Client: The target is a bacterial HAD hydrolase-like protein: MTVSHVSISSEDVLNPKIQAIFFDLGDTLVRPPRTWLPGAKAALAALKAKGFRIGIISNTTGLANRAAILSLLPIDFDITVFEAALVLFSSEVGIEKPKKGIFEKAVAATTGAAAKCLYCSENPVETLAAQAVGMRSLRIVTGSDDLTRLDTYITQSL

The starting minibinder is: NLVKEVKEAVRKAKATGKTFIFRMPDYTLEVFKNKKGEVILFVYDFAYGKKKEYFAEVINDILDMEEKR

The two are predicted to dock like this:
Amino acid sequence: MTVSHVSISSEDVLNPKIQAIFFDLGDTLVRPPRTWLPGAKAALAALKAKGFRIGIISNTTGLANRAAILSLLPIDFDITVFEAALVLFSSEVGIEKPKKGIFEKAVAATTGAAAKCLYCSENPVETLAAQAVGMRSLRIVTGSDDLTRLDTYITQSL
Amino acid sequence: NLVKEVKEAVRKAKATGKTFIFRMPDYTLEVFKNKKGEVILFVYDFAYGKKKEYFAEVINDILDMEEKR
Repeated sequence: MTVSHVSISSEDVLNPKIQAIFFDLGDTLVRPPRTWLPGAKAALAALKAKGFRIGIISNTTGLANRAAILSLLPIDFDITVFEAALVLFSSEVGIEKPKKGIFEKAVAATTGAAAKCLYCSENPVETLAAQAVGMRSLRIVTGSDDLTRLDTYITQSL
Repeated sequence: NLVKEVKEAVRKAKATGKTFIFRMPDYTLEVFKNKKGEVILFVYDFAYGKKKEYFAEVINDILDMEEKR
């Protein structure tokens, strides 16, 4: 039997496995009127099946309640796919993206380790803001096949 | 590290008035000082076909930058 030597670099210590994945909604998972973007629904199901904690960070200013928010989403949108504690709507939190405070609250709702949190969004200032609080981030190009490959990318590359 | 590079660009734009451009495969970030002396983070999103501007107050919040006194 041969014992393999394992090398650990400082980057390996600083980049632990992702445990929680937060999604933007508009132009990332969904688009008006009430439509899933390609690959979005399948990506959520695949990531959840692999044990990731799945959350939302969405700007909802001006919407009175969750019923109003849900009325803008696809008819088959199931909020219970997302972990309730990790669903952050700006109208409930009182802080909008790209301000870092909403990302800090998202991290605090997990184990508190920002480096284990991934933020996925089409908005490059939001991905920058997530990085600034210590999260990792992925830019999702609206209407591309990025979501179709997301499960494989996260599990094999992150 | 993009956060670090953007922070430095904001500092240099404020001090010198020079414009800094970060070219990503699918968007650009431009950091510059406007006529009022405010540092702007400008985003051109190729996939969205939209341009967005963010002012110094928002940039300072995101990047945790020191305010000049």

Consultant: All structures and effects on binding here are computed, not measured.

Client: What does Leu2Phe do?

Consultant: It is predicted to bind far better and becomes the reference. Both side chains rest against target Leu128 from the binder's first helix, but the larger ring probably covers that hydrophobic surface more fully. Binder Glu57 also gains a salt bridge to target Lys99.

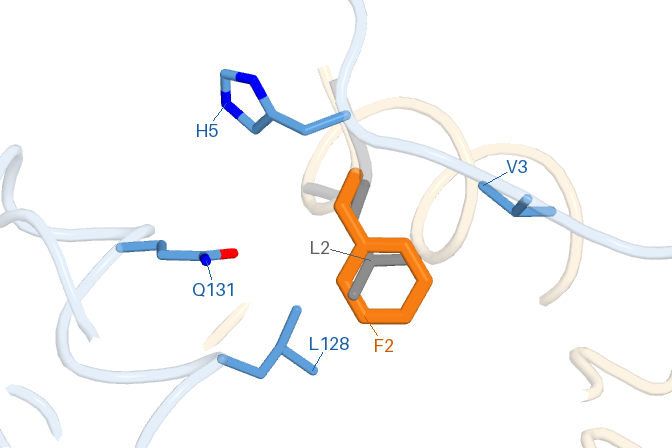
Leu2Phe (old side chain gray, new orange) with target residues in blue, including Leu128 and Gln131. Only one of the repeated predictions is pictured each time, with dashes for its possible hydrogen bonds; a bond that most other predictions lack is treated as absent in the text.

Client: And Tyr48Met with Lys52Arg?

Consultant: The pair is expected to help, so both carry forward. In a binder loop, Met48 keeps tyrosine's contact with target Thr142 but loses its hydrogen bond to Asp27. On a strand, Arg52 reaches the target where lysine did not, touching Asn123 and taking over from binder Lys50 in pairing with Glu122. Neither mutation can be credited alone.

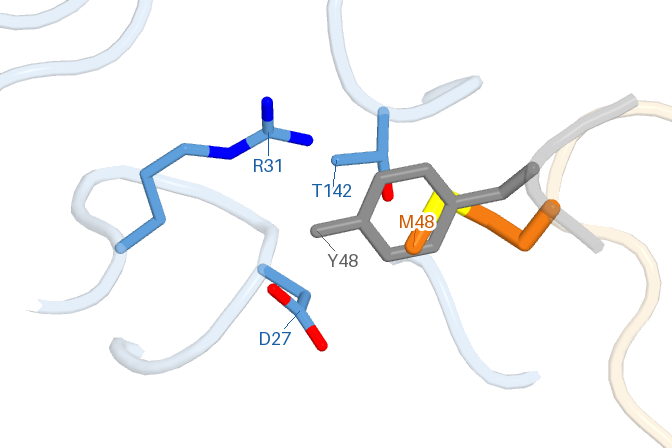
Tyr48Met with target Asp27, Arg31 and Thr142.

Client: How does Val43Asn fare?

Consultant: It is predicted to bind much worse, with no reliable placement on the target. The valine sits on a strand against target Pro124 and Val125, and a polar amide seems a poor substitute in this arrangement.

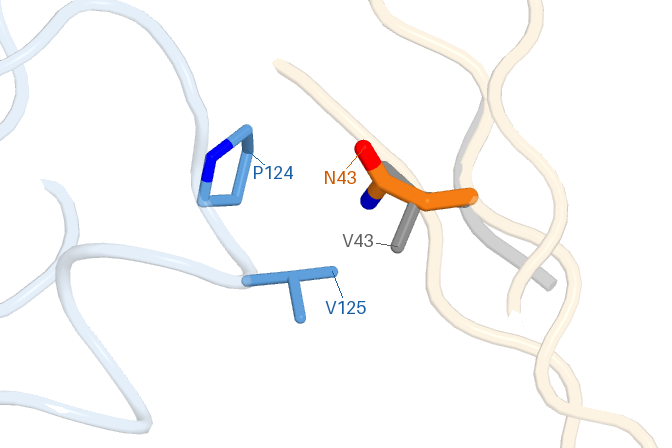
Val43Asn on the reference pose, with target Pro124 and Val125.

Client: What about Met24Phe, Ile62Glu and Asp64Phe?

Consultant: Together they are expected to hurt badly, leaving the pose uncertain. Met24 has no steady target contact. The other mutations put charge against the target's nonpolar Pro98 and Ala129 and remove a salt bridge to its Lys100; either could be costly.

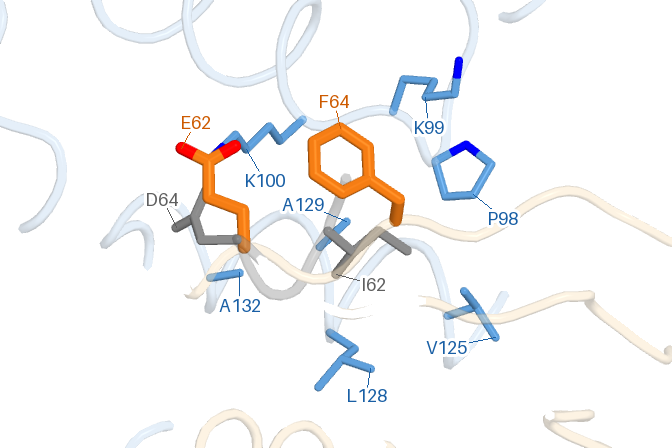
Ile62Glu and Asp64Phe on the reference pose, with target Pro98, Lys100 and Ala129.

Client: Phe2Asn, Leu41Phe and Ile62Tyr?

Consultant: This mutant is predicted to bind far worse. Asn2 only grazes target Leu128, and Phe41, like the leucine, scarcely reaches the target. Tyr62 hydrogen-bonds to the target backbone from Pro98 to Gly101, but binder Asp61 and Asp64 lose their polar links to Lys100. Those losses, or the missing Phe2 ring, may outweigh the gains.

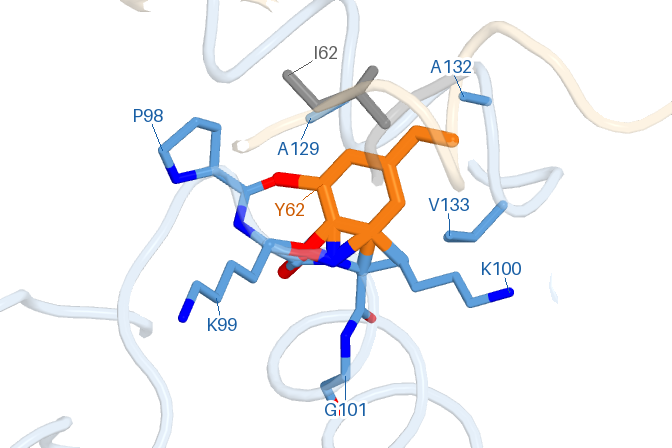
Ile62Tyr with target Pro98 through Gly101, Ala129 and Ala132.

Client: Suppose we combine Tyr27Lys, Lys50Arg and Ile62Pro.

Consultant: That is expected to hurt severely, and no dependable pose emerges. Lys27 replaces a ring lying on target Pro124 and Arg139 with a charge that could repel the arginine, while Pro62 may distort its strand. Arg50 retains the charge that pairs with target Asp27.

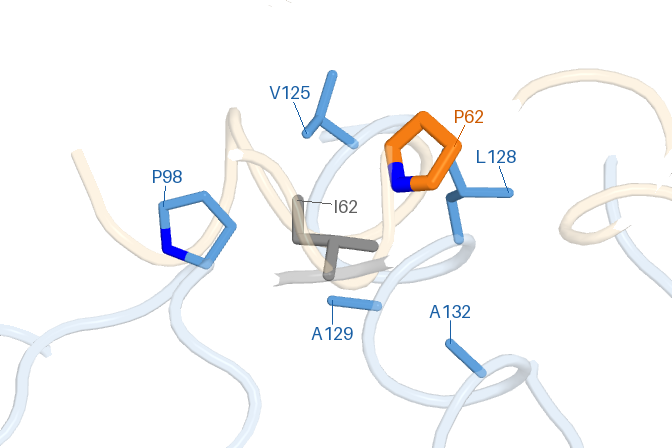
Ile62Pro on the reference pose, with target Pro98 and Ala129.

Client: Tyr54Asn with Asp61Trp?

Consultant: The mutant is predicted to bind much worse and cannot be placed confidently. Tyr54 covers target Pro98 and Val125 and hydrogen-bonds to Asn123, a span asparagine probably cannot match. Tryptophan also displaces a loop aspartate that hydrogen-bonds to the backbone of target Lys100.

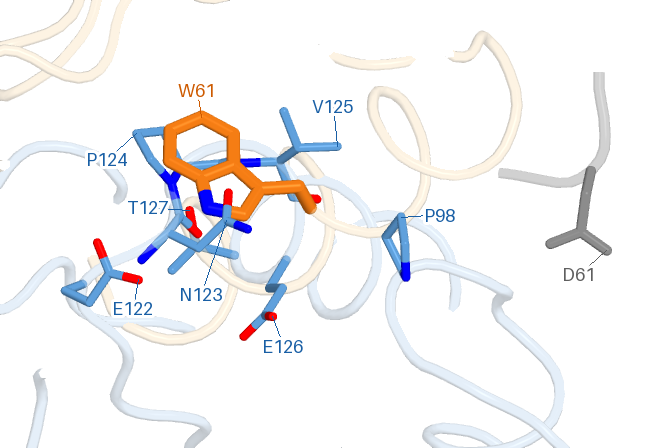
Asp61Trp on the reference pose, with target Pro98 and Glu122 through Thr127.

Client: What happens with Glu57Gln?

Consultant: It is expected to hurt greatly, with the pose left unresolved. Glutamine keeps the shape but cannot form the salt bridge to target Lys99, suggesting that the charge matters in this reference.

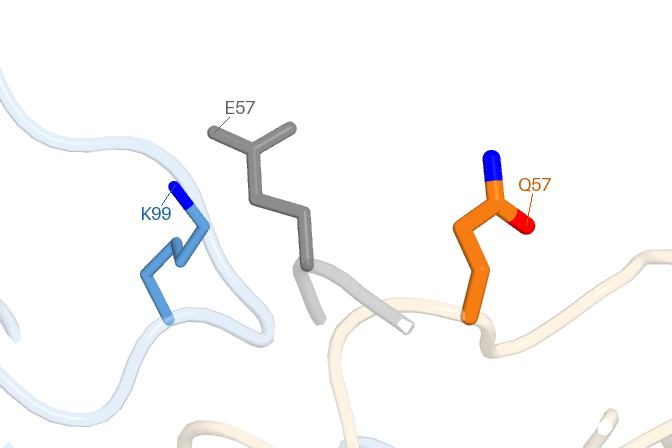
Glu57Gln on the reference pose, with target Lys99.

Client: Met48Lys, Arg52Ile and Asp64Phe?

Consultant: These are predicted to bind far worse, without a trustworthy pose. A charged residue replaces the methionine on target Thr142, and the hydrophobic replacements cannot sustain salt bridges to target Glu122 and Lys100.

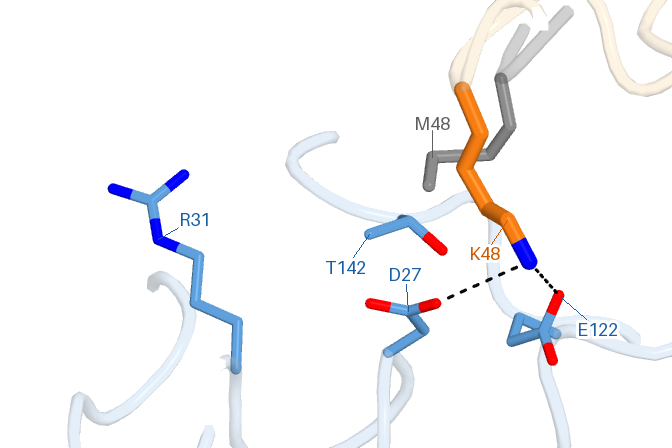
Met48Lys with target Asp27, Arg31, Glu122 and Thr142.

Client: How about Tyr27Phe and Lys50Glu?

Consultant: The pair is expected to hurt substantially. Phe27 preserves the packing on target Pro124 and Arg139, whereas Glu50 loses lysine's salt bridge to target Asp27, and binder Val43 slips off Val125. Charge reversal is the likelier cause, though it is not isolated.

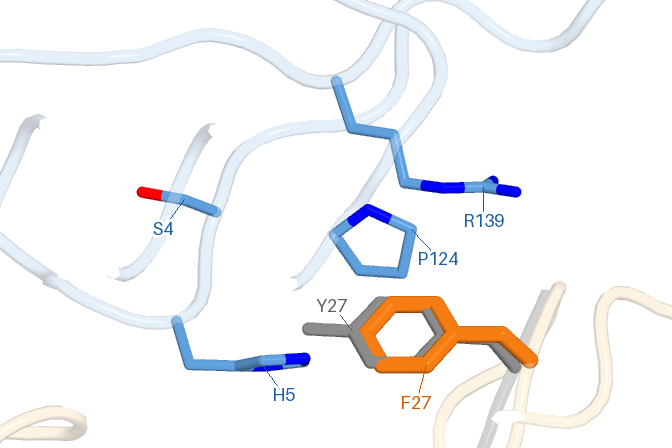
Tyr27Phe with target Pro124 and Arg139.

Client: Met24Gln, Val43Asn and Asp61Gly?

Consultant: This combination is predicted to bind much worse and has no convincing pose. Beyond the valine lost from target Pro124 and Val125, glycine removes the side chain beside target Lys99 and Lys100. Position 24 has no steady target contact to lose.

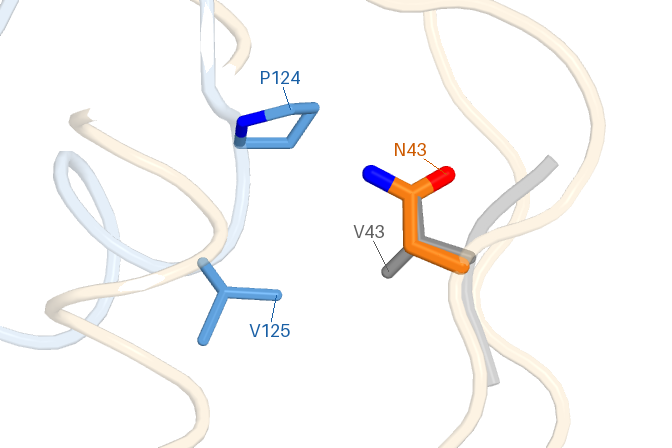
Val43Asn on the reference pose, with target Pro124 and Val125.

Client: And Lys4Arg?

Consultant: Predicted binding is essentially unchanged, so the reference stays. Neither side chain at this helix position steadily touches the target.

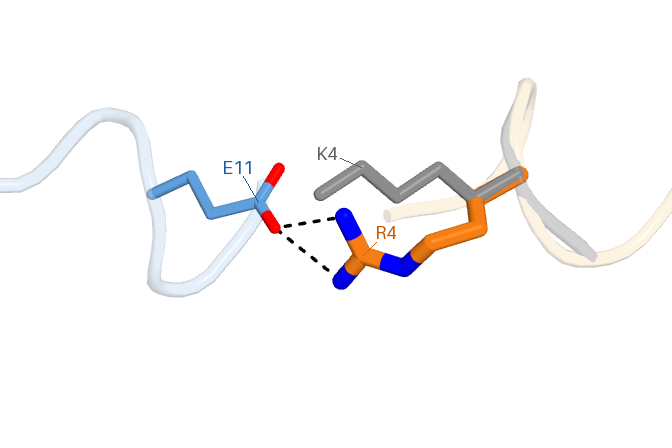
Lys4Arg with target Glu11.

Client: What of Asp26Asn, Tyr27Glu and Leu41Tyr?

Consultant: They are expected to hurt heavily, and the placement becomes unreliable. Asn26 lacks the charge that pairs with target Arg139, and Glu27 lacks the ring that covers Pro124. Tyr41 adds bulk where leucine only brushes target Val125 and Leu128.

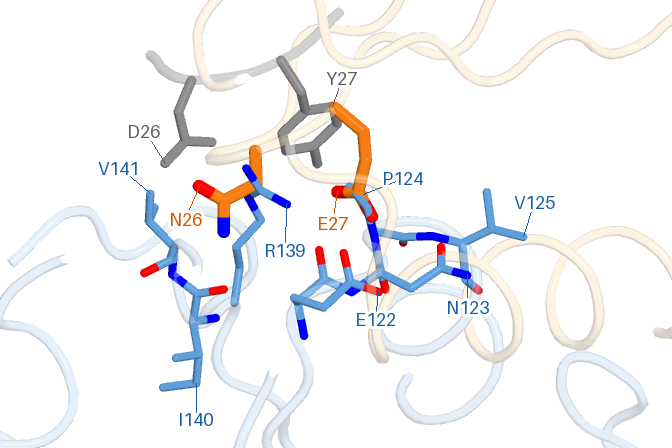
Tyr27Glu and Asp26Asn on the reference pose, with target Pro124, Arg139 and Val141.

Client: Arg52Ala with Ile62Glu?

Consultant: The mutant is predicted to bind far worse, with its pose in doubt. Alanine cannot reach target Glu122 or Asn123, and glutamate again brings charge to nonpolar Pro98 and Ala129.

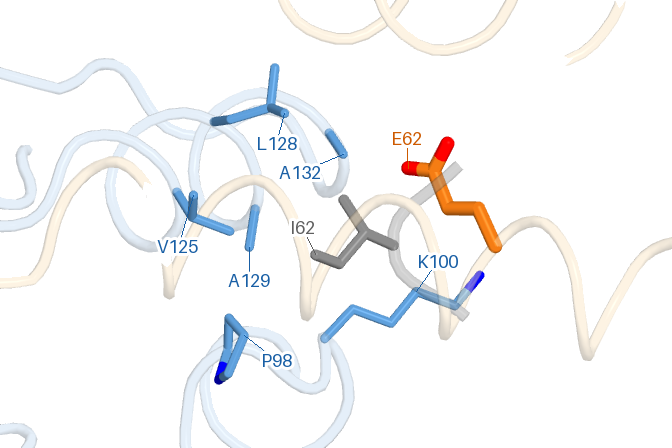
Ile62Glu on the reference pose, with target Pro98, Lys100 and Ala129.

Client: Val43Asn, Ile59Asp and Met65Leu?

Consultant: This mutant is predicted to bind better and becomes the reference. The pose shifts, and strand positions previously without steady contacts engage the target: Asp59 forms a salt bridge with Lys100, while Leu65 packs on Pro98 and makes a backbone hydrogen bond with Lys99. Asn43 retains contact with target Val125 but not Pro124. The new contacts may offset its earlier cost, or the shifted pose may accommodate it.

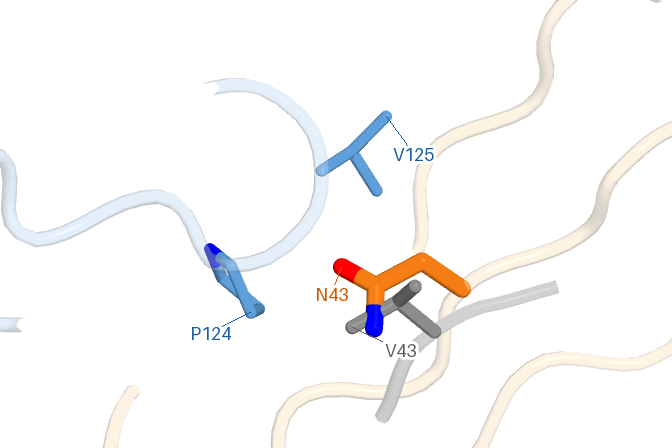
Val43Asn with target Pro124 and Val125.

Client: What does Met48Tyr do here?

Consultant: It is expected to make little difference, so methionine stays. Tyrosine adds hydrogen bonds to target Thr142 and trades contact with Asp27 for Glu122. However, binder Arg52 loses its salt bridge to Glu122, and Tyr54 its hydrogen bond to Asn123, perhaps cancelling the gain.

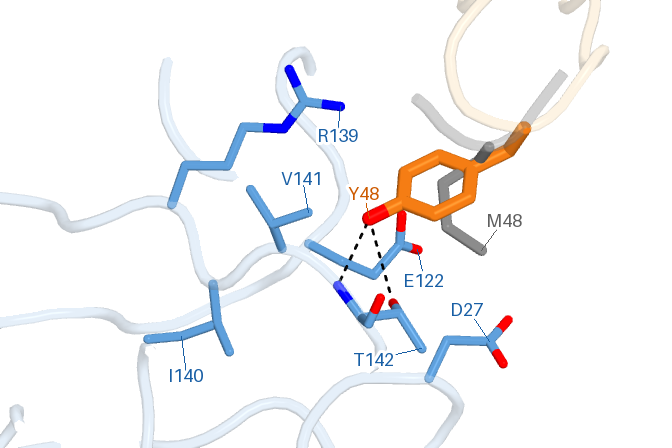
Met48Tyr with target Asp27, Glu122 and Thr142.

Client: And Ile62Arg?

Consultant: It is predicted to bind much worse. Isoleucine now lies against target Lys100, whereas arginine finds no steady contact and the binder adopts a different pose. Like-charge repulsion may contribute, as may lost hydrophobic packing.

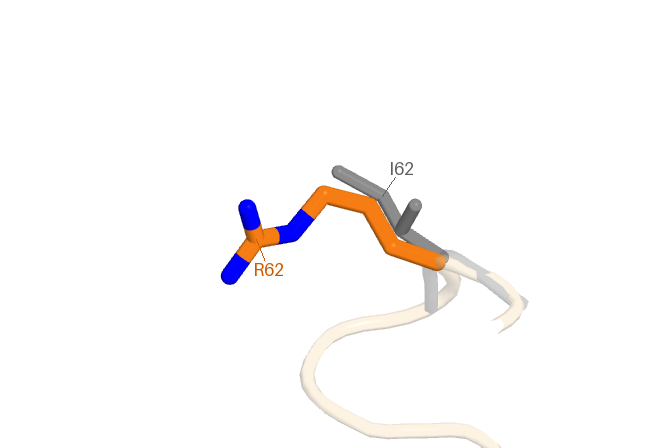
Ile62Arg, with the old binder laid onto the new pose and no target residue near enough to draw.

Client: Which design comes out best?

Consultant: The one carrying Leu2Phe, Val43Asn, Tyr48Met, Lys52Arg, Ile59Asp and Met65Leu. It has a confidently modelled interface and is predicted to bind far better than the start: NFVKEVKEAVRKAKATGKTFIFRMPDYTLEVFKNKKGEVILFNYDFAMGKKREYFAEVDNDILDLEEKR

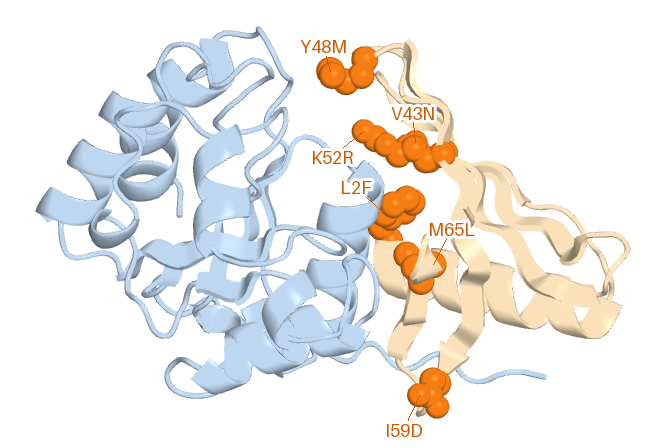
The final complex, with the target pale blue, the binder pale orange and mutated side chains as orange spheres.

Client: So what does this target want from a binder?

Consultant: The predictions favor hydrophobic cover for the target's Pro98, Pro124, Val125 and Leu128, supplied by binder Phe2, Tyr27, Tyr54 and Leu65. Phe2 is the clearest single gain. Around that patch they favor complementary charges: binder Asp26 and Asp45 at target Arg139, Lys50 at Asp27, Arg52 at Glu122, and acidic residues such as Asp59 and Glu66 at Lys100 and Lys99. Binder position 48 accepts methionine or tyrosine, and position 4 lysine or arginine.

They disfavor removing or reversing those charges, shrinking the aromatics, or replacing binder Ile62, although much of that evidence comes from combined mutations. Asparagine at binder position 43 is favored only in company with Asp59 and Leu65, so it should not be copied alone.